# Antibody substitutions against an Alba-like protein

The surface covered by this antibody Fv centred on one helix, charged in places and greasy in others, with neighbouring loops and strands at its rim. It belonged to the DNA/RNA-binding protein Alba-like domain-containing protein of Fervidicoccus fontis.

Target: MSEQLAETIIVSNKDVSEYALRVIVALRNITENEVVVIKGRGDFIEKAIDVYNEVKARMGDSIKLVSVNIGTEKAGRRYFPTIEIKLTYSA

Starting Fv: VH: DVKLVESGGGLVKLGGSLKLSCAASGFTSGFDLLSWVRQTPEKRLELVATILADPGLTYHPDTMKGRFTISRDNAKNTLYLQMSSLKSEDTALYYCARYDIWGGEYSSYWGQGTTLTVSS VL: DVVMTQTPLSLPVSLGDPASISCRSSQSLLHGNGNNNLHWYLQKPGQSPKLLIYKASNRASGVPDKFSGSGSGTDFTLKISRVEAEDQGVYFCSQNRDVSITFGGGTKLEIK

Predicted complex (target, then binder):
Amino acid sequence: MSEQLAETIIVSNKDVSEYALRVIVALRNITENEVVVIKGRGDFIEKAIDVYNEVKARMGDSIKLVSVNIGTEKAGRRYFPTIEIKLTYSA
Amino acid sequence: DVKLVESGGGLVKLGGSLKLSCAASGFTSGFDLLSWVRQTPEKRLELVATILADPGLTYHPDTMKGRFTISRDNAKNTLYLQMSSLKSEDTALYYCARYDIWGGEYSSYWGQGTTLTVSS
Amino acid sequence: DVVMTQTPLSLPVSLGDPASISCRSSQSLLHGNGNNNLHWYLQKPGQSPKLLIYKASNRASGVPDKFSGSGSGTDFTLKISRVEAEDQGVYFCSQNRDVSITFGGGTKLEIK
Repeated sequence: MSEQLAETIIVSNKDVSEYALRVIVALRNITENEVVVIKGRGDFIEKAIDVYNEVKARMGDSIKLVSVNIGTEKAGRRYFPTIEIKLTYSA
Repeated sequence: DVKLVESGGGLVKLGGSLKLSCAASGFTSGFDLLSWVRQTPEKRLELVATILADPGLTYHPDTMKGRFTISRDNAKNTLYLQMSSLKSEDTALYYCARYDIWGGEYSSYWGQGTTLTVSS
Repeated sequence: DVVMTQTPLSLPVSLGDPASISCRSSQSLLHGNGNNNLHWYLQKPGQSPKLLIYKASNRASGVPDKFSGSGSGTDFTLKISRVEAEDQGVYFCSQNRDVSITFGGGTKLEIK
């Protein structure tokens, strides 16, 4: 079965708890074969991992970590390292 | 049965503080997304704050941050809204609402509201 | 925040006529697998808002099939096939892409 992207939460200057809540609500809105992505860029990579850990702490076995992708992204004239943490709701 | 009953509204002077309560029953152990939504005299609906019941995950729109704080007492099944530095534009009917969200499904449940009036 | 623009603001309708209400969002509400996180509420006089349509086109429990929702992405429509006196009130659209819930400005439907 192919994955369908439902939502990407891009982590930046807001609190970890706010991003975690956004991710949890997005996970509740998905249907079968959909995924939610937590994305961090540059200085926000550590925080993206913190957001994942907070979501996992709250939801436990109700979520499944699908993949973690490490990469590079051009933003304007600069290149930034990235992390994409892909989740689904396992019921 | 989901049942939501707001209380604590009243008349408050500019700059004052007030705490609203929402008695909630019929909750399940599933998803407990709760919010305060206000309706202005012009009938516009505005989100004031959202909380996930377990625990401490809250959201406040930028316009509400610093003045309004949502909280919950799980032992009492009660939702709170602490309001401070009240302004005339905070005059509204304040609703407690619950959202059941899963997959392609959605439900919402609203109380009857409690009125806050901010006077000069 | 996602801005919801609702038209018309006032909708006088003759008894028995159809009615149509438009809602436009500043960002797409379409999420994977074709779901749209757009909901319609009716607030009758003296009552709290009640859910009519969820996820753009699904009727909530107990809602008559004279109410229908359509649209996708940024443009959505609520239709009432035959307006009756009990349909009077203020209709709101709402979005909840995530925790940041926003509402349209409302449409007051009245029998003229």

Every structure and outcome here was computed, and none was confirmed by experiment. Numbering runs sequentially along each chain. Antibody residues are marked heavy or light, and all others are the target's. Each candidate was made from the incumbent, the best design up to that point.

## Light Asp98Met

Methionine in place of light Asp98 was set against the incumbent, and its predicted binding was inferior. This CDR-L3 aspartate had formed a salt bridge with Arg22, despite lying near the like charge of Glu7. The candidate could not be placed reliably, suggesting that the bridge mattered more than the repulsion.

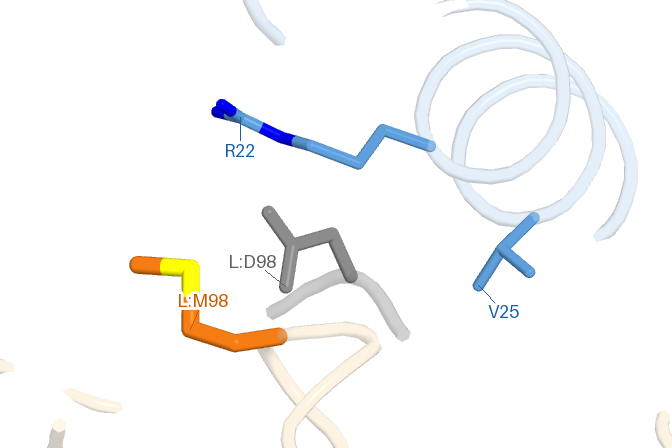
Methionine in place of light Asp98 near Arg22 and Val25, with the old side chain gray, the new one orange and target residues blue. Only one of the repeated predictions is pictured each time, with dashes for its possible hydrogen bonds; some don't hold up in repeat predictions, and the text doesn't count them.

## Heavy Tyr59Ser, light Asn96Thr and Val99Asp

The model suggested that serine in place of heavy Tyr59, threonine in place of light Asn96 and aspartate in place of light Val99 left affinity far lower. Heavy Tyr59 had rested against Glu18, light Asn96 had grazed Asn29, and light Val99 had met Leu21 and Arg22. No dependable pose emerged, perhaps because a charge now faced greasy Leu21.

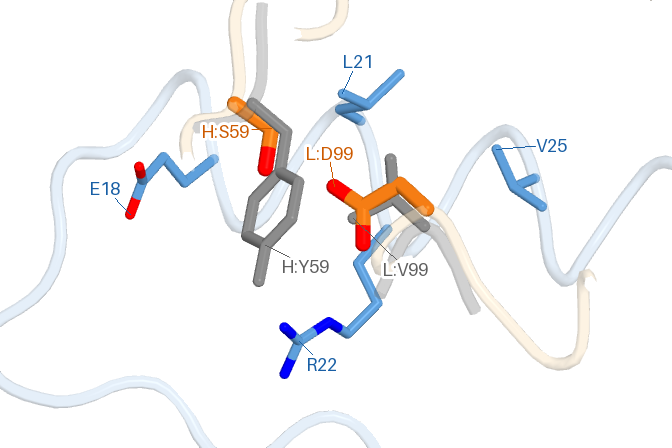
Aspartate in place of light Val99 and serine in place of heavy Tyr59, with Glu18, Leu21 and Arg22.

## Heavy Leu57Val and Ile101Glu, light Arg97Tyr

With valine in place of heavy Leu57, glutamate in place of heavy Ile101 and tyrosine in place of light Arg97, the Fv was predicted to bind far worse. Heavy Leu57 had spanned Ser17, Leu21 and Arg58, heavy Ile101 had lain against Arg28 and Asn29, and light Arg97 had brushed Glu7 and Asn29. Lost hydrophobic packing was a possible cause, but the pose became uncertain.

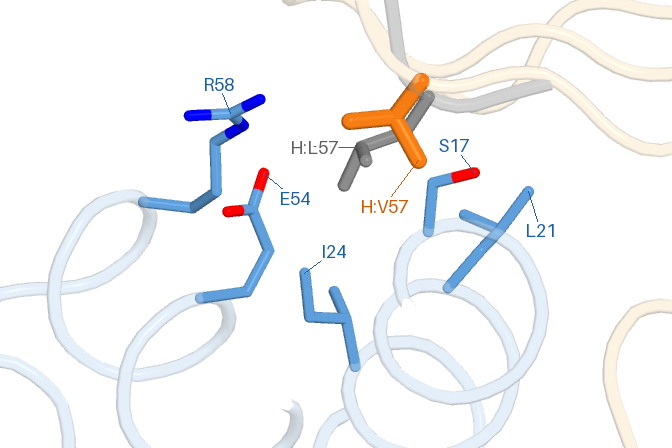
Valine in place of heavy Leu57, laid onto the earlier pose, with Ser17, Leu21 and Arg58.

## Heavy Ile101Thr, light His31Asn and Asp98Val

Threonine in place of heavy Ile101, asparagine in place of light His31 and valine in place of light Asp98 sharply reduced predicted affinity. Light His31 had hydrogen-bonded to Glu7 and the Ala6 backbone. Changing it alongside the partners of Arg28 and Arg22 left no trustworthy pose and no single culprit.

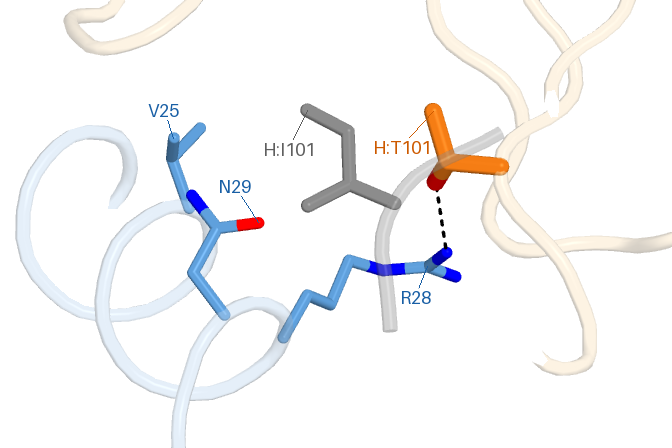
Threonine in place of heavy Ile101, with Val25, Arg28 and Asn29.

## Heavy Gly104Pro, light Arg97Leu and Val99Thr

Proline in place of heavy Gly104, leucine in place of light Arg97 and threonine in place of light Val99 marked a large predicted regression. Heavy Gly104 had only skimmed Thr31. Proline may have constrained CDR-H3, or threonine may have suited Leu21 poorly, but the position of the Fv was unresolved.

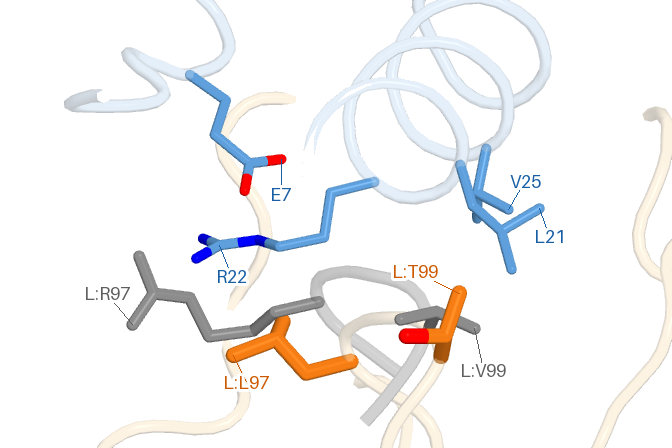
Threonine in place of light Val99 and leucine in place of light Arg97, with Glu7, Leu21 and Arg22.

## Light Asn33Lys

Lysine in place of light Asn33 was predicted to be beneficial, and became part of the incumbent. The CDR-L1 asparagine had hydrogen-bonded to Thr31 and leaned on Glu34. Lysine instead lay against Gln4 and made a backbone hydrogen bond to Glu34. Light His31 also gained Ala26 and heavy Leu57 gained Ala20, suggesting a closer overall fit.

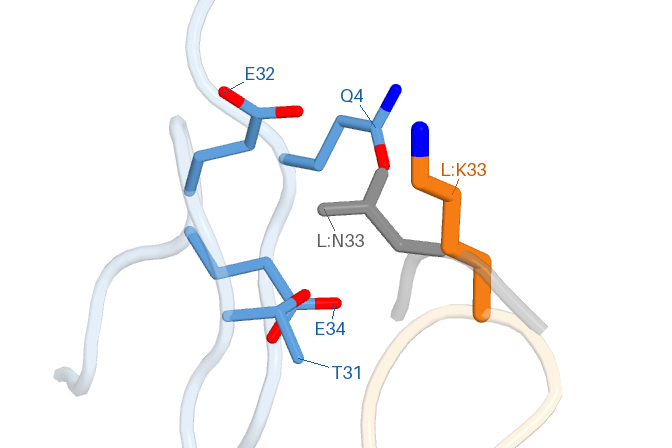
Lysine in place of light Asn33, with Gln4, Thr31 and Glu34.

## Heavy Leu33Ile, Pro55Val and Leu57Pro

Isoleucine in place of heavy Leu33, valine in place of heavy Pro55 and proline in place of heavy Leu57 gave predicted binding inferior to the incumbent's. Heavy Ile33 loosened the contact with Val25, heavy Val55 traded packing against Arg58 for a backbone hydrogen bond, and heavy Pro57 lost Ala20 and Arg58. Thinner coverage of the helix probably contributed.

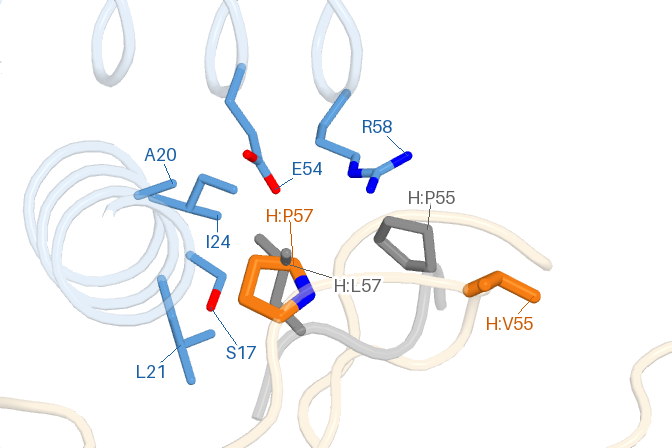
Proline in place of heavy Leu57 and valine in place of heavy Pro55, with Ala20, Leu21 and Arg58.

## Light Asn37Leu

The model suggested that leucine in place of light Asn37 left affinity lower. Leucine firmed up a glancing contact with Asn29, and heavy Trp102 reached Tyr89. However, light Lys55 lost its hydrogen bond to Asn29, and packing slackened between heavy Leu52 and Leu21 and between light Asp98 and Arg22.

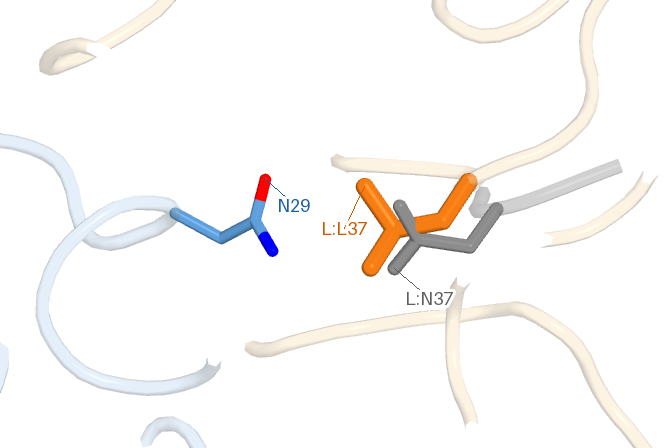
Leucine in place of light Asn37, with Asn29.

## Heavy Leu57Phe

With phenylalanine in place of heavy Leu57, the Fv was expected to bind worse. The larger CDR-H2 side chain gave up Ser17 but added Ile24 and Glu54, while heavy Asp54 reached Arg58. These broader contacts did not explain the decline.

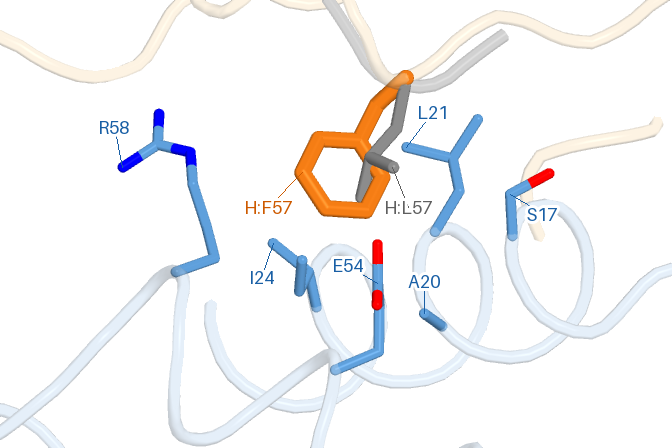
Phenylalanine in place of heavy Leu57, with Ser17, Ile24, Glu54 and Arg58.

## Light Gly32Glu, Asn37Leu and Asp98Tyr

Glutamate in place of light Gly32, leucine in place of light Asn37 and tyrosine in place of light Asp98 greatly reduced predicted affinity. Light Gly32 had bonded backbone to backbone with Ala6. No credible pose remained, possibly because glutamate crowded that spot near acidic Glu34, or because Arg22 lost its counter-charge.

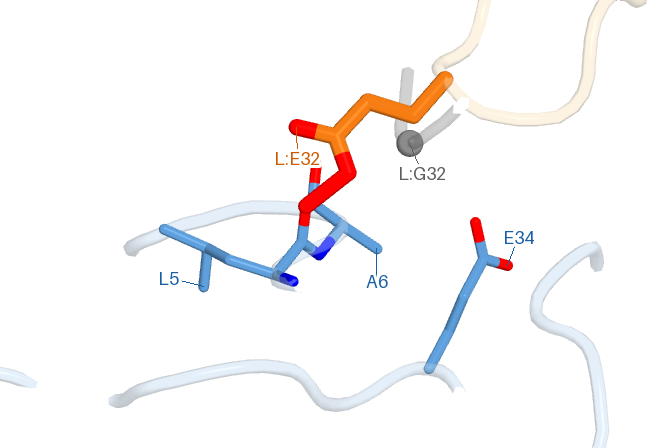
Glutamate in place of light Gly32, with Leu5, Ala6 and Glu34.

## Heavy Pro55Ala and Trp102Gly, light Asn37Leu

Alanine in place of heavy Pro55, glycine in place of heavy Trp102 and leucine in place of light Asn37 brought a predicted improvement, and all were kept. Heavy Ala55 released Arg58, heavy Gly102 grazed Arg28 as tryptophan had, and heavy Gly103 lost its backbone bond to Arg28. Light Leu37 repeated its gain at Asn29 and the losses at light Lys55 and light Asp98. The contacts did not account for the benefit, but since leucine alone had hurt, one or both heavy substitutions presumably mattered.

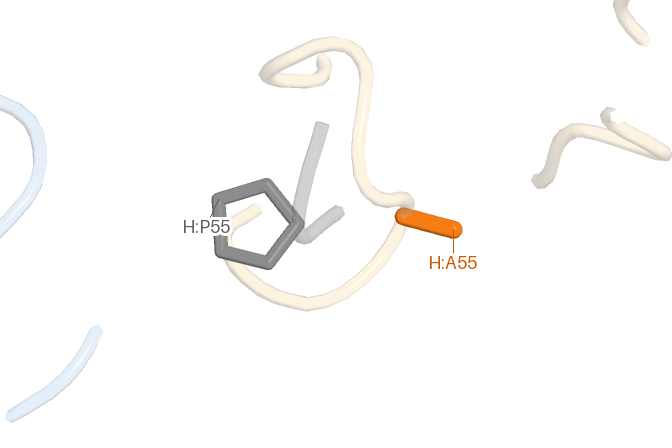
Alanine in place of heavy Pro55, with the old binder laid onto the new pose and no target residue close enough to draw.

## Heavy Phe31Gly

Glycine in place of heavy Phe31 was predicted to be inconsequential and was not retained. The CDR-H1 ring had rested on Arg28, which glycine hardly reached, and heavy Ile101 lost its backbone hydrogen bond there. Both contacts seemed dispensable.

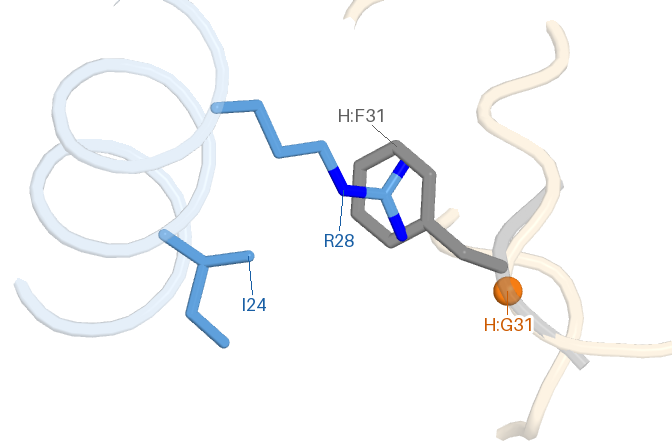
Glycine in place of heavy Phe31, with Ile24 and Arg28.

## Heavy Gly30Asn

Asparagine in place of heavy Gly30 gave predicted binding indistinguishable from that of the incumbent, which stayed. Neither residue consistently touched the target, so the added amide apparently had no partner there.

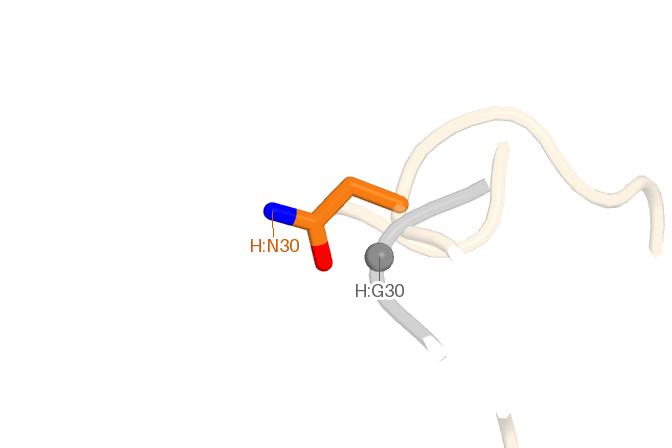
Asparagine in place of heavy Gly30, with no target residue close enough to draw.

## Light Val99Met

The model suggested that methionine in place of light Val99 left affinity far lower. Methionine kept Arg22 but lost Leu21, the salt bridge from light Asp98 to Arg22 broke, and heavy Ile101 left Asn29. The longer chain probably disturbed a spot suited to compact, nonpolar valine.

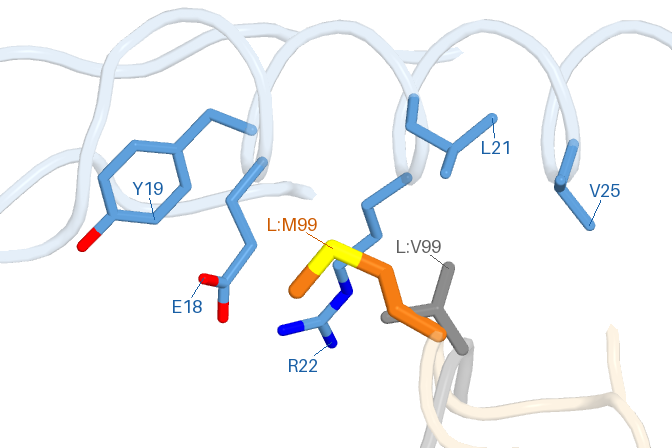
Methionine in place of light Val99, with Leu21, Arg22 and Val25.

## Heavy Phe31Gly and Gly104Thr, light Ser100Asn

With glycine in place of heavy Phe31, threonine in place of heavy Gly104 and asparagine in place of light Ser100, the Fv was expected to bind better, and became the incumbent. Arg28 gained backbone hydrogen bonds from heavy Gly31 and heavy Gly103 while losing one from heavy Ile101. Heavy Thr104 brushed Thr31, and light position 100 still made no lasting contact. Glycine alone had been neutral, so the gain apparently needed at least one companion.

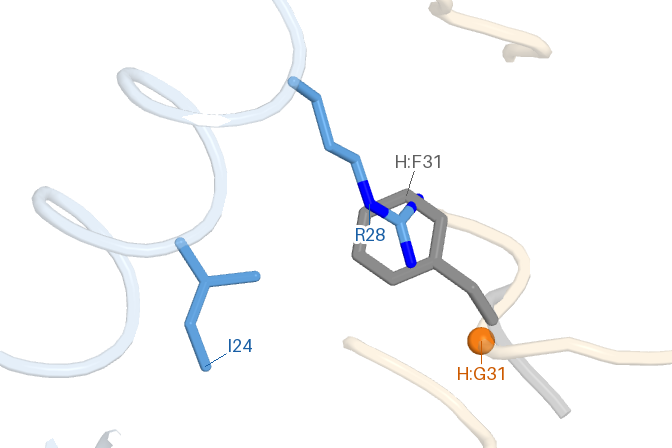
Glycine in place of heavy Phe31, with Ile24 and Arg28.

## Heavy Asp32Ser and Tyr59Leu, light Gly32Ala

Serine in place of heavy Asp32, leucine in place of heavy Tyr59 and alanine in place of light Gly32 steeply reduced predicted affinity. Heavy position 32 remained out of steady contact and heavy Leu59 kept Glu18, but light Ala32 exchanged the backbone bond with Ala6 for simple packing. Although light Val99 gained Val25, Arg28 lost its hold on heavy Gly31, Ile101 and Gly103. Weakening both sites plausibly explained the drop.

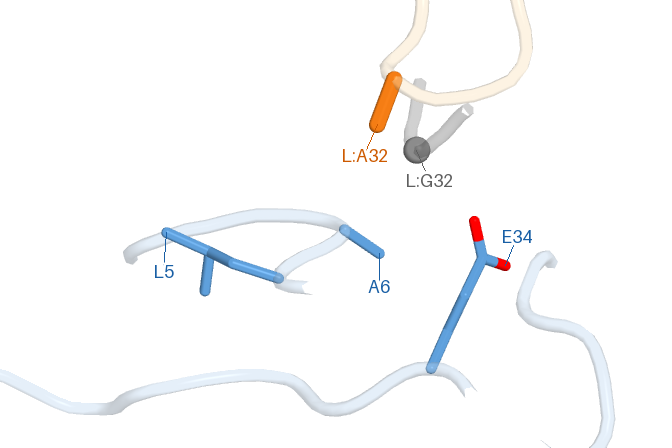
Alanine in place of light Gly32, with Leu5, Ala6 and Glu34.

## What the predictions favored

The best design carried heavy Gly31, Ala55, Gly102 and Thr104 with light Lys33, Leu37 and Asn100. It had a confidently modelled interface and was predicted to bind far better than the start.

Final Fv: VH: DVKLVESGGGLVKLGGSLKLSCAASGFTSGGDLLSWVRQTPEKRLELVATILADAGLTYHPDTMKGRFTISRDNAKNTLYLQMSSLKSEDTALYYCARYDIGGTEYSSYWGQGTTLTVSS VL: DVVMTQTPLSLPVSLGDPASISCRSSQSLLHGKGNNLLHWYLQKPGQSPKLLIYKASNRASGVPDKFSGSGSGTDFTLKISRVEAEDQGVYFCSQNRDVNITFGGGTKLEIK

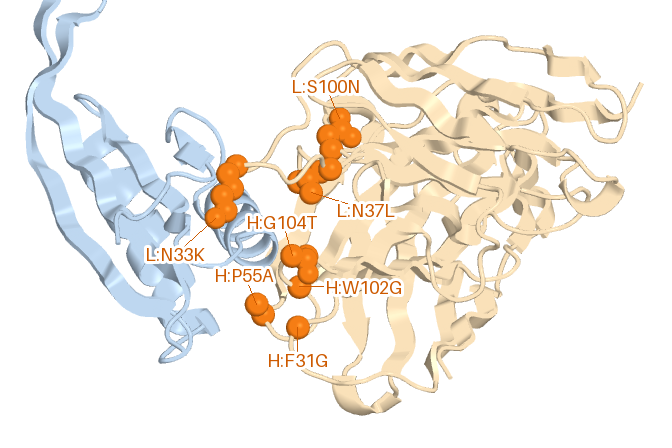
The final complex, with the target pale blue, the binder pale orange and side chains that differ from the start as orange spheres.

The predictions favored nonpolar cover for the helix: leucines at heavy 33, 52 and 57 over Val25, Ile24 and Leu21, and isoleucine at heavy 101 against Arg28. Arg22 was best served by aspartate at light 98 beside valine at light 99, and Glu7 was met by light His31 and Arg97. Backbone hydrogen bonds completed the interface, from glycines at heavy 31 and 103 to Arg28, from glycine at light 32 to Ala6, and from lysine at light 33 to Glu34.

They argued against removing the charge at light 98 and against bulkier residues at heavy 57 or light 99. Side chains at light 32 and polar residues at heavy 101 or light 99 also looked best avoided, although these appeared only in combinations.